# Fitting an antibody to a strand-and-helix face of bS6

An arginine on a strand near the end of the chain gives this site its character: a charged side chain set among aromatic and greasy neighbours. The target is the small ribosomal subunit protein bS6 from a Chloroflexota bacterium, a component of the ribosome's small subunit. The binder is an antibody Fv, a paired heavy and light variable domain. Structures here are modelled, and the direction of each change in binding is a computed prediction that no experiment has checked.

Target sequence: MSKNRIYELTVLIHPQLEEDARKQLVEQITKMVSVGEGADEQIAVTHWGSRSMAYEIKNSREAYYVYFEGPMDGSKIREVERQFTYNDDILRYLFVRKED

Starting design: VH: QVQLVQSGAEVKKPGASVKVSCKASGYTDDLVAYNWVRQAPGQGLEWMGWIIPLYGRTNYAQKVQGRVTMTADTSTSTAYMDLRSLRSDDTAVYYCARPDFEEHGLYLLNMGVWGQGTTVTVSS VL: DIVMTQTPLSLSVTPGQPASISCKSSQSLVASAGETLLYWYLQKPGQPPQLLIYEASNRFSGVPDRFSGSGSGTDFTLKISRVEAEDVGIYYCMQGVHSPATFGQGTKVEIK

Folding the sequences together gives this model.
Amino acid sequence: MSKNRIYELTVLIHPQLEEDARKQLVEQITKMVSVGEGADEQIAVTHWGSRSMAYEIKNSREAYYVYFEGPMDGSKIREVERQFTYNDDILRYLFVRKED
Amino acid sequence: QVQLVQSGAEVKKPGASVKVSCKASGYTDDLVAYNWVRQAPGQGLEWMGWIIPLYGRTNYAQKVQGRVTMTADTSTSTAYMDLRSLRSDDTAVYYCARPDFEEHGLYLLNMGVWGQGTTVTVSS
Amino acid sequence: DIVMTQTPLSLSVTPGQPASISCKSSQSLVASAGETLLYWYLQKPGQPPQLLIYEASNRFSGVPDRFSGSGSGTDFTLKISRVEAEDVGIYYCMQGVHSPATFGQGTKVEIK
């Protein structure tokens, strides 16, 4: 059985996404990485805001940074990464296991 | 595409400190880890730790824990490694390394881009 | 710390012939997401290391297809199907599963 470790996740969201849609995306991401029902509230979400990027990605030189921290299921990370790659509103992402 | 340029060679005495810099060019993204790896003369590679500039978070190898501080300045795209209380066995080439900018979803230790190395010599 | 053991430590190869380097870890390198965090680097004379293989078997961008990685769990192999003069250097395996990341002791590849 996979262990539920504390992870950090940063997601770079396309700045064209309006605030309400971005809020919905953040909630969706929280559910995708949560370890079970009701675990969404164990994920701390911090909005870092817009920042410049070195290259244009999907017609943007900026991204909206959102940081997630909390218990996540490591066994789901590869599937979550695939879902992020499919999502045109997500420019980049990084998972880091917060050890121990 | 991303290039890492390190500061120049240093000669130090035992007990001193050294601070090596690693400047990224063509890059404003801080969503990466900068790794520091050293190589003593005629020896293999030894990982020292990493820093994630966005988080300010570090992970140090136990062997250098307590003597090393890794920092970064995202406004200049520069990472730093400060090694204190130098000993003769700290004589090495010190490298910084990070993932390539365009690689998607990579873990912290995909060291696809390396600096040229900084020789630190610790001698009396 | 995870110990990484390479064999052989030195290899002298006639150009055009295959080469094979073994790397064994003291613990499994399979991470919680199922990926195998085993890497191969080449350090050519006078140069910094360069990444060849990530996640045991994936060639890094720009790496020729004569390089291949294989293995699972604790036993890994780097193969060079036909060694060329530019392949000379020291090859290192590295694990990234547990802190600290650790390298093998290196395998020096020379042209005979």

Binder residues carry the prefix H: or L: for their chain; residues without a prefix belong to the target. Both are numbered sequentially along the chain shown.

The arginine is R92. In the starting model it forms a salt bridge with H:D29 and a hydrogen bond with the backbone of H:F101. Around it, H:L31 and H:L54 cover nonpolar parts of the strands, H:R57 pairs with E8, and H:H104 meets Y93. On the light chain, L:S32 hydrogen-bonds to Y7 and L:E55 pairs with R78 on a helix.

## 1. H:F101S/L:E35I

This candidate replaces a heavy-chain CDR3 aromatic with serine and a light-chain CDR1 acid with isoleucine. Predicted binding is essentially unchanged, so the starting design remains the current lead. H:F101 offers R92 a backbone hydrogen bond, which H:S101 loses, keeping only marginal contact with R92 and Y55. L:I35 now rests against R78, where L:E35 had little contact. One plausible reading is that the small loss and small gain offset each other.

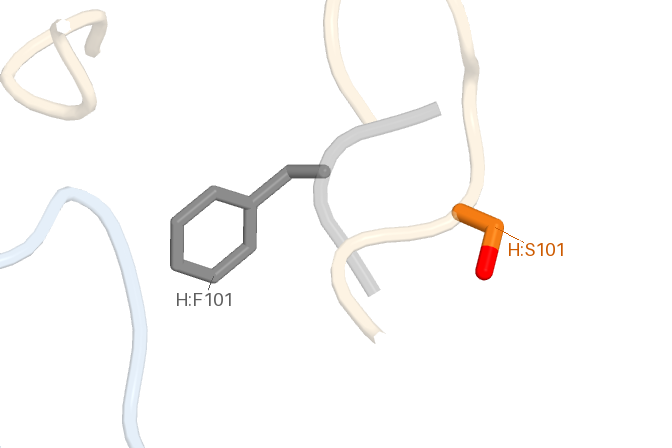
Close-up of H:F101S, with the old side chain in gray and the new one in orange; no target residue, which would be blue, is close enough to be drawn. The close-ups each come from a single predicted structure, whose polar contacts are dashed; the text follows the consensus of the predictions, so the two can differ.

## 2. H:T28R/H:F101L

Here the substitutions are arginine in CDR1 and leucine in CDR3. The candidate is predicted to bind about as tightly as the current lead, which stays in place. H:R28 sits at the edge of the site, in slight contact with A54 and Y55, much as H:T28 did with A54. H:L101 has no steady partner on the target and gives up the backbone hydrogen bond to R92. The level result suggests that this one bond matters little by itself.

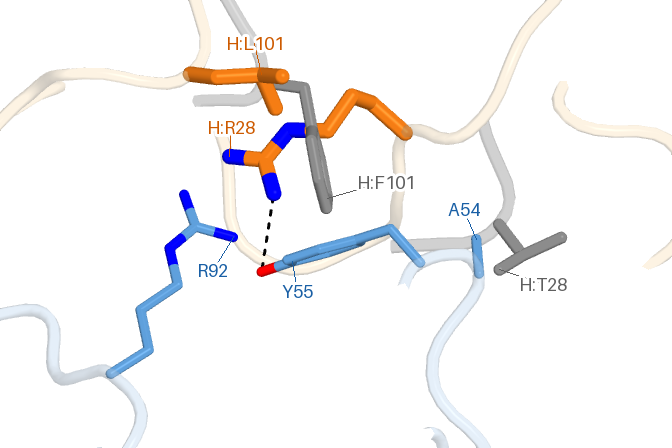
Close-up of H:T28R/H:F101L near target residues A54, Y55 and R92.

## 3. H:H104K/H:G105K

Two neighbouring CDR3 residues, a histidine and a glycine, both become lysine. The candidate comes out far ahead in the prediction, and both substitutions are carried forward. H:H104 contacts only Y93; the side chain of H:K104 reaches the backbone of F84, T85, N87 and I90, while its own backbone pairs with that of Y93. H:G105 has little contact, whereas H:K105 forms a salt bridge with E81. L:E55 loses its bridge to R78, evidently a tolerable cost. The likely reason for the gain is that long, positively charged side chains suit a patch offering backbone hydrogen-bonding groups and an acid, though the pair cannot be separated here.

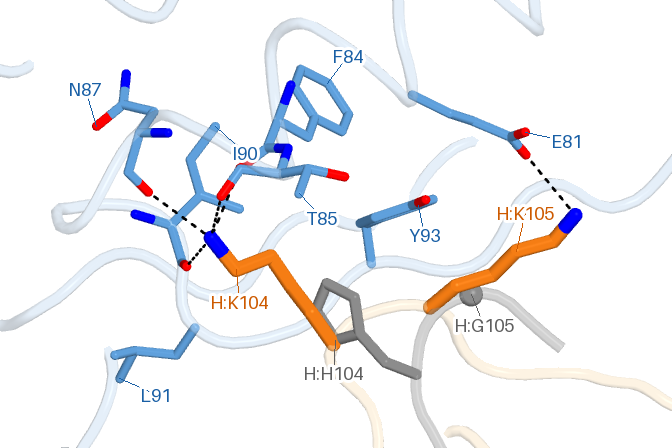
Close-up of H:H104K/H:G105K with target residues E81, F84, T85, N87, I90, L91 and Y93.

## 4. H:L31I/H:E103D

Both substitutions are conservative: leucine to isoleucine in CDR1, glutamate to aspartate in CDR3. Predicted binding is level with the current lead, which is kept. H:I31 covers T10 and L94 just as H:L31 does, as expected for two nonpolar side chains of equal size. H:D103 loses the backbone hydrogen bond that H:E103 makes to R92, again with no clear penalty.

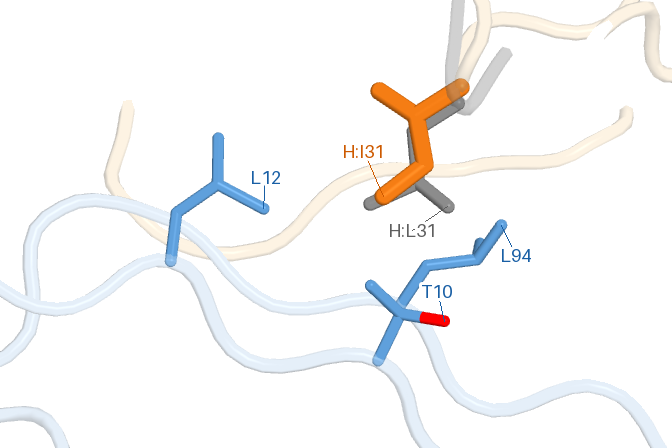
Close-up of H:L31I beside target residues T10, L12 and L94.

## 5. H:G26Y/H:L106Y

Tyrosine enters twice, at a CDR1 glycine and a CDR3 leucine. This candidate is predicted to bind more weakly than the current lead, and neither change is kept. H:Y26 gains contact with Y55, where H:G26 had almost none. H:Y106 keeps the contacts of H:L106 with R92, Y93 and L94, including the backbone pairing with Y93. The one listed loss is a backbone hydrogen bond from L:G34 to R78, away from both substitutions. The contacts do not really explain the result.

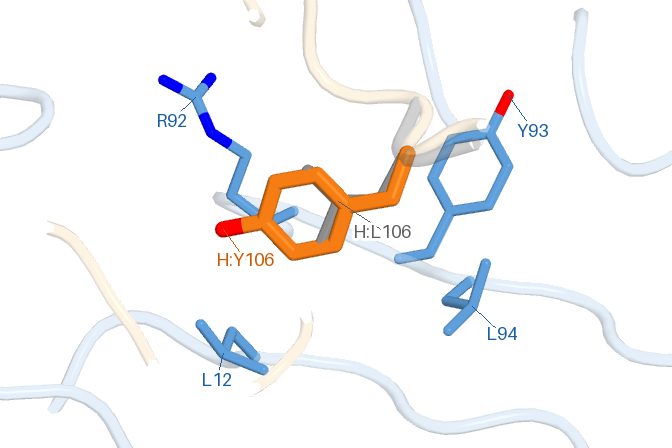
Close-up of H:L106Y with target residues L12, R92, Y93 and L94.

## 6. H:F101G/L:S32D

Glycine replaces the CDR3 phenylalanine, and aspartate replaces a serine in light-chain CDR1. Predicted binding is far stronger than for the current lead, and both substitutions are carried forward. H:G101 drops the contact of H:F101 with Y55 but keeps the backbone hydrogen bond to R92. L:S32 hydrogen-bonds to Y7 and R97; L:D32 keeps Y7, forms salt bridges with R5 and R97, and touches G74. A negative charge placed between two arginines is the likeliest source of the gain, although the glycine may contribute too.

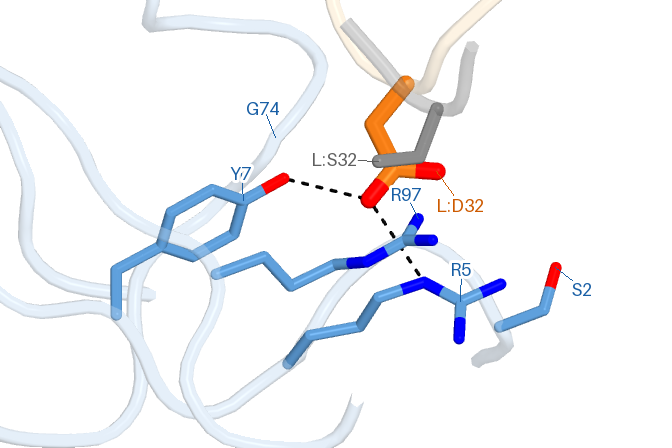
Close-up of L:S32D with target residues S2, R5, Y7, G74 and R97.

## 7. L:A33G/L:H98Q

Both changes are in the light chain: alanine to glycine in CDR1 and histidine to glutamine in CDR3. The candidate falls far behind in the prediction, and the lead stands. L:A33 lies against I77 and makes a backbone hydrogen bond to R78; L:G33 has neither. L:H98 has only slight contact with R97 and D100, and L:Q98 has none that lasts. Losing the small nonpolar methyl group and its neighbouring hydrogen bond may account for much of the drop. H:D29 regains its salt bridge with R92, but this does not rescue the candidate.

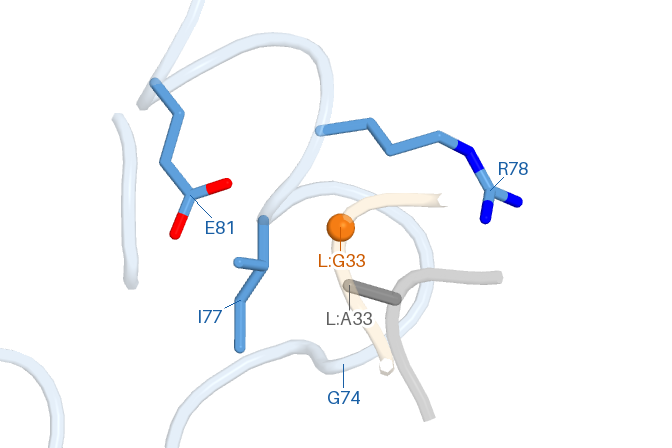
Close-up of L:A33G with target residues G74, I77, R78 and E81.

## 8. H:K104I/H:K105R

The two CDR3 lysines change differently, one to isoleucine and the other to arginine. The pair is predicted to impair binding severely, so the lysines stay. H:I104 still lies against I90 and Y93 and adds L91, but loses every side-chain hydrogen bond that H:K104 makes to the backbone of F84, T85, N87 and I90. H:R105 keeps the salt bridge with E81. The probable weakness is therefore position 104, where a nonpolar side chain cannot satisfy polar backbone groups.

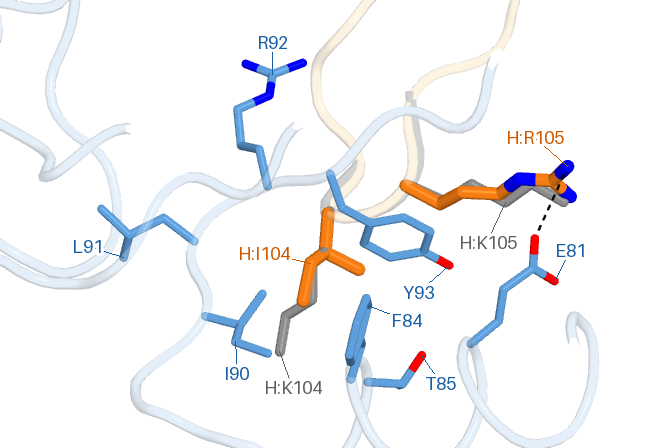
Close-up of H:K104I/H:K105R with target residues E81, F84, T85, I90, L91, R92 and Y93.

## 9. H:L106F/H:Y107D

Further along CDR3, leucine becomes phenylalanine and tyrosine becomes aspartate. Predicted binding is far weaker, and the current lead is unchanged. H:L106 touches R92, Y93 and L94 and pairs through its backbone with Y93; H:F106 retains only R92. H:Y107 has marginal contact with L94, and H:D107 has none. The bulkier ring may not fit without shifting the loop, but the aspartate beside it could also be responsible.

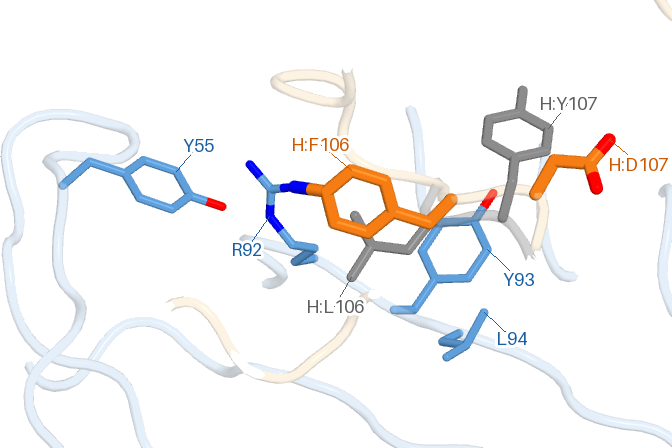
Close-up of H:L106F/H:Y107D with target residues Y55, R92, Y93 and L94.

## 10. H:K105A/L:D32N

Each substitution removes a charge, one from heavy-chain CDR3 and one from light-chain CDR1. The candidate is predicted to bind far more weakly, and neither is adopted. H:A105 still touches Y93 but loses the salt bridge of H:K105 with E81. L:N32 is nearly the same size as L:D32, yet its salt bridges with R5 and R97 disappear, leaving only loose contacts. The lost charge pairing is a natural explanation, with the two sites' shares unresolved.

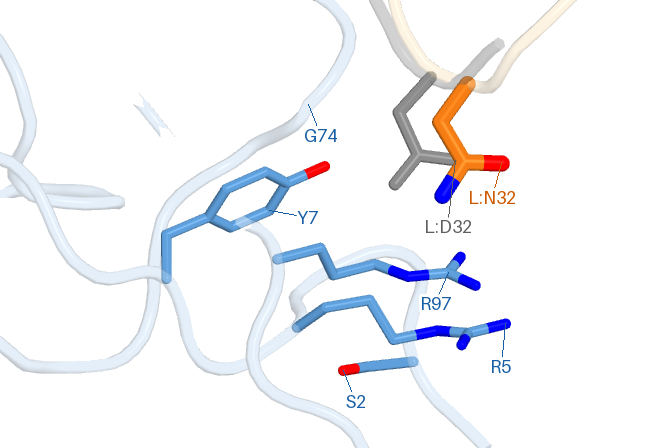
Close-up of L:D32N with target residues S2, R5, Y7, G74 and R97.

## 11. H:L54Y/L:A33R

Tyrosine replaces a CDR2 leucine, and arginine replaces the light-chain alanine at position 33. This candidate comes out behind in the prediction, so the lead holds. H:Y54 covers W48, R51 and Y65 just as H:L54 does. L:R33 keeps the contact with I77 and the backbone hydrogen bond to R78, and even adds a salt bridge with E81. Elsewhere, H:D29 loses its contacts with Y55. Since the direct contacts are kept or increased, they do not explain the decline.

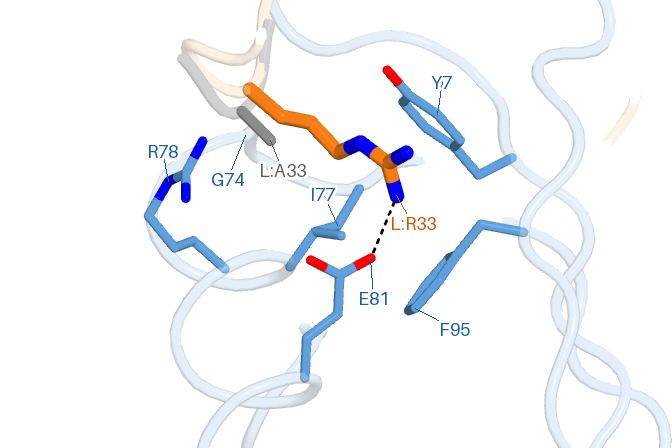
Close-up of L:A33R with target residues Y7, G74, I77, R78, E81 and F95.

## 12. H:L108K/L:G34A

A CDR3 leucine becomes lysine, and a light-chain glycine becomes alanine. The prediction is weaker binding, and the current lead is retained. H:L108 lies against L94 and V96; H:K108 keeps V96, loses L94 and gains a hydrogen bond to the backbone of F95. L:A34 remains in slight contact with R78, as L:G34 was. A charged side chain probably suits this nonpolar spot poorly, even with a new hydrogen bond.

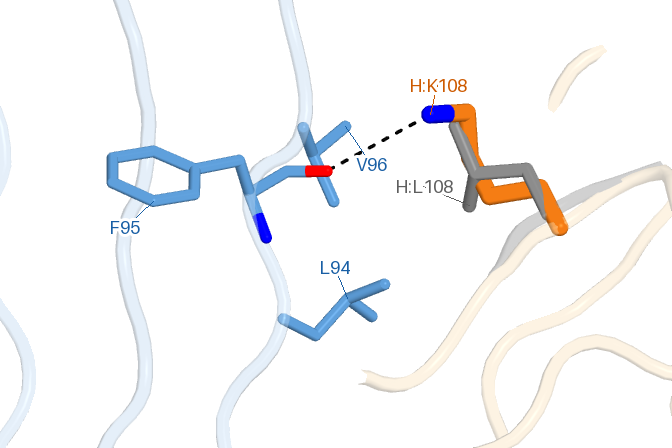
Close-up of H:L108K with target residues L94, F95 and V96.

## 13. H:R57Y/H:K105P

Two positively charged residues give way to neutral ones: tyrosine in CDR2 and proline in CDR3. Predicted binding is far weaker, and the lead keeps both charges. H:R57 bridges to E8 and hydrogen-bonds to the backbone of K98, while H:K105 bridges to E81. The model of this candidate is too uncertain for its new contacts to be read. Still, neither tyrosine nor proline can replace a positive charge opposite an acid, which may be part of the reason.

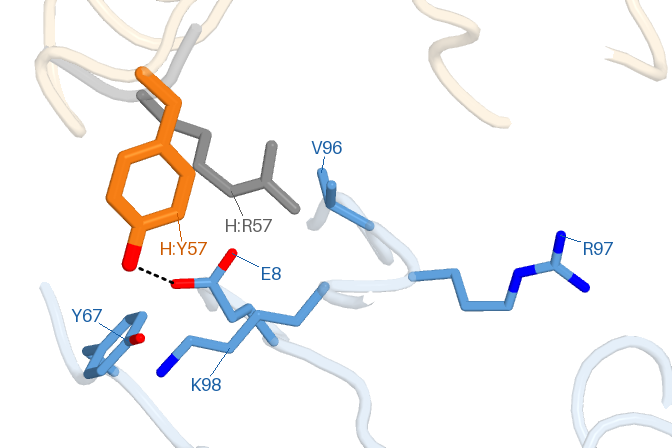
Close-up of H:R57Y with target residues E8, Y67, V96, R97 and K98.

## 14. H:K104Q/H:K105N

Both CDR3 lysines become shorter, uncharged amides. The candidate is predicted to bind far more weakly, and the lysines remain. H:Q104 keeps a hydrogen bond to the backbone of I90 but loses those to F84, T85 and N87. H:N105 has only slight contact with E81 and Y93, with no salt bridge. Next to them, H:L106 loses its pairing with Y93. Polarity without length and charge appears insufficient here.

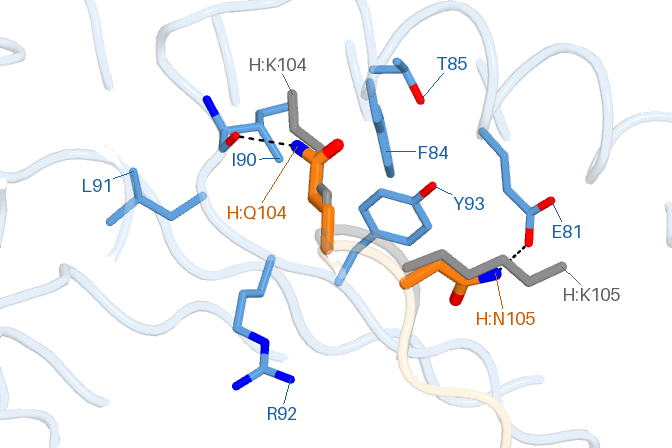
Close-up of H:K104Q/H:K105N with target residues E81, F84, T85, I90, L91, R92 and Y93.

## 15. H:K104R/H:K105R

Both lysines become arginine, which preserves the charge at each position. Predicted binding is nevertheless weaker than for the current lead, and the lysines are kept. H:R105 holds its salt bridge with E81. H:R104 still reaches the backbone of F84, N87 and I90 but loses T85, and its charge now lies close to that of K58. That repulsion may contribute. With arginine at 105 in both cases, arginine at 104 costs less than the isoleucine of candidate 8.

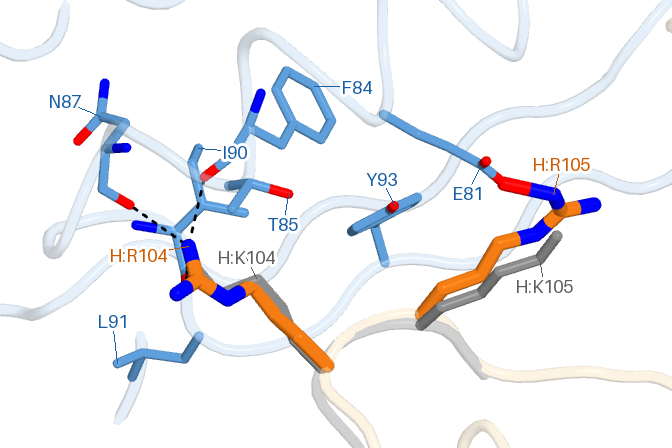
Close-up of H:K104R/H:K105R with target residues E81, F84, T85, N87, I90, L91 and Y93.

## The final design

The best design is the lead that emerged from candidate 6. It differs from the start by H:F101G, H:H104K, H:G105K and L:S32D, and its predicted binding is far stronger.

Final design: VH: QVQLVQSGAEVKKPGASVKVSCKASGYTDDLVAYNWVRQAPGQGLEWMGWIIPLYGRTNYAQKVQGRVTMTADTSTSTAYMDLRSLRSDDTAVYYCARPDGEEKKLYLLNMGVWGQGTTVTVSS VL: DIVMTQTPLSLSVTPGQPASISCKSSQSLVADAGETLLYWYLQKPGQPPQLLIYEASNRFSGVPDRFSGSGSGTDFTLKISRVEAEDVGIYYCMQGVHSPATFGQGTKVEIK

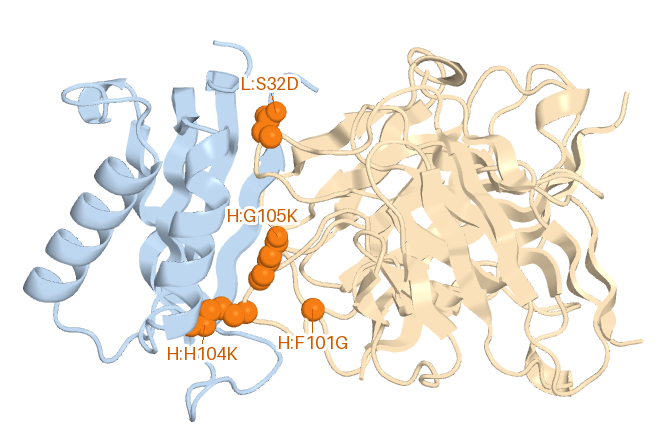
The whole final complex, with the target in pale blue, the binder in pale orange, and the side chains that differ from the start as orange spheres.

## What this target wants from a binder

The predictions favor charges matched to the target's own. Opposite the backbone of F84, T85, N87 and I90, position H:104 favors lysine: isoleucine, glutamine and arginine all appear in weaker candidates, always alongside a change at 105. Position H:105, facing E81, seems to want a long positive side chain; alanine, asparagine and proline all accompany large losses, though never alone. Arginine keeps the salt bridge there, but its own effect is unresolved. Between R5 and R97, L:32 favors aspartate over serine or asparagine, with the same caution about paired changes.

Nonpolar contact matters along the strands. H:106 favors leucine over tyrosine or phenylalanine, and H:108 favors leucine over lysine near L94 and V96. H:31 accepts leucine or isoleucine. At L:33, alanine does better than glycine or arginine, so small but not bare looks best. H:R57 is worth keeping opposite E8, though the evidence is one uncertain model.

R92 is less demanding than its prominence suggests. Losing a single backbone hydrogen bond to it changes little, and its salt bridge with H:D29 returns in several much weaker candidates. H:101 tolerates serine or leucine, and glycine belongs to the best design, so a large side chain is not needed there. What the predictions advise against is removing charge opposite E81 or the R5 and R97 pair, putting a nonpolar side chain at H:104, and judging a substitution by its number of new contacts alone.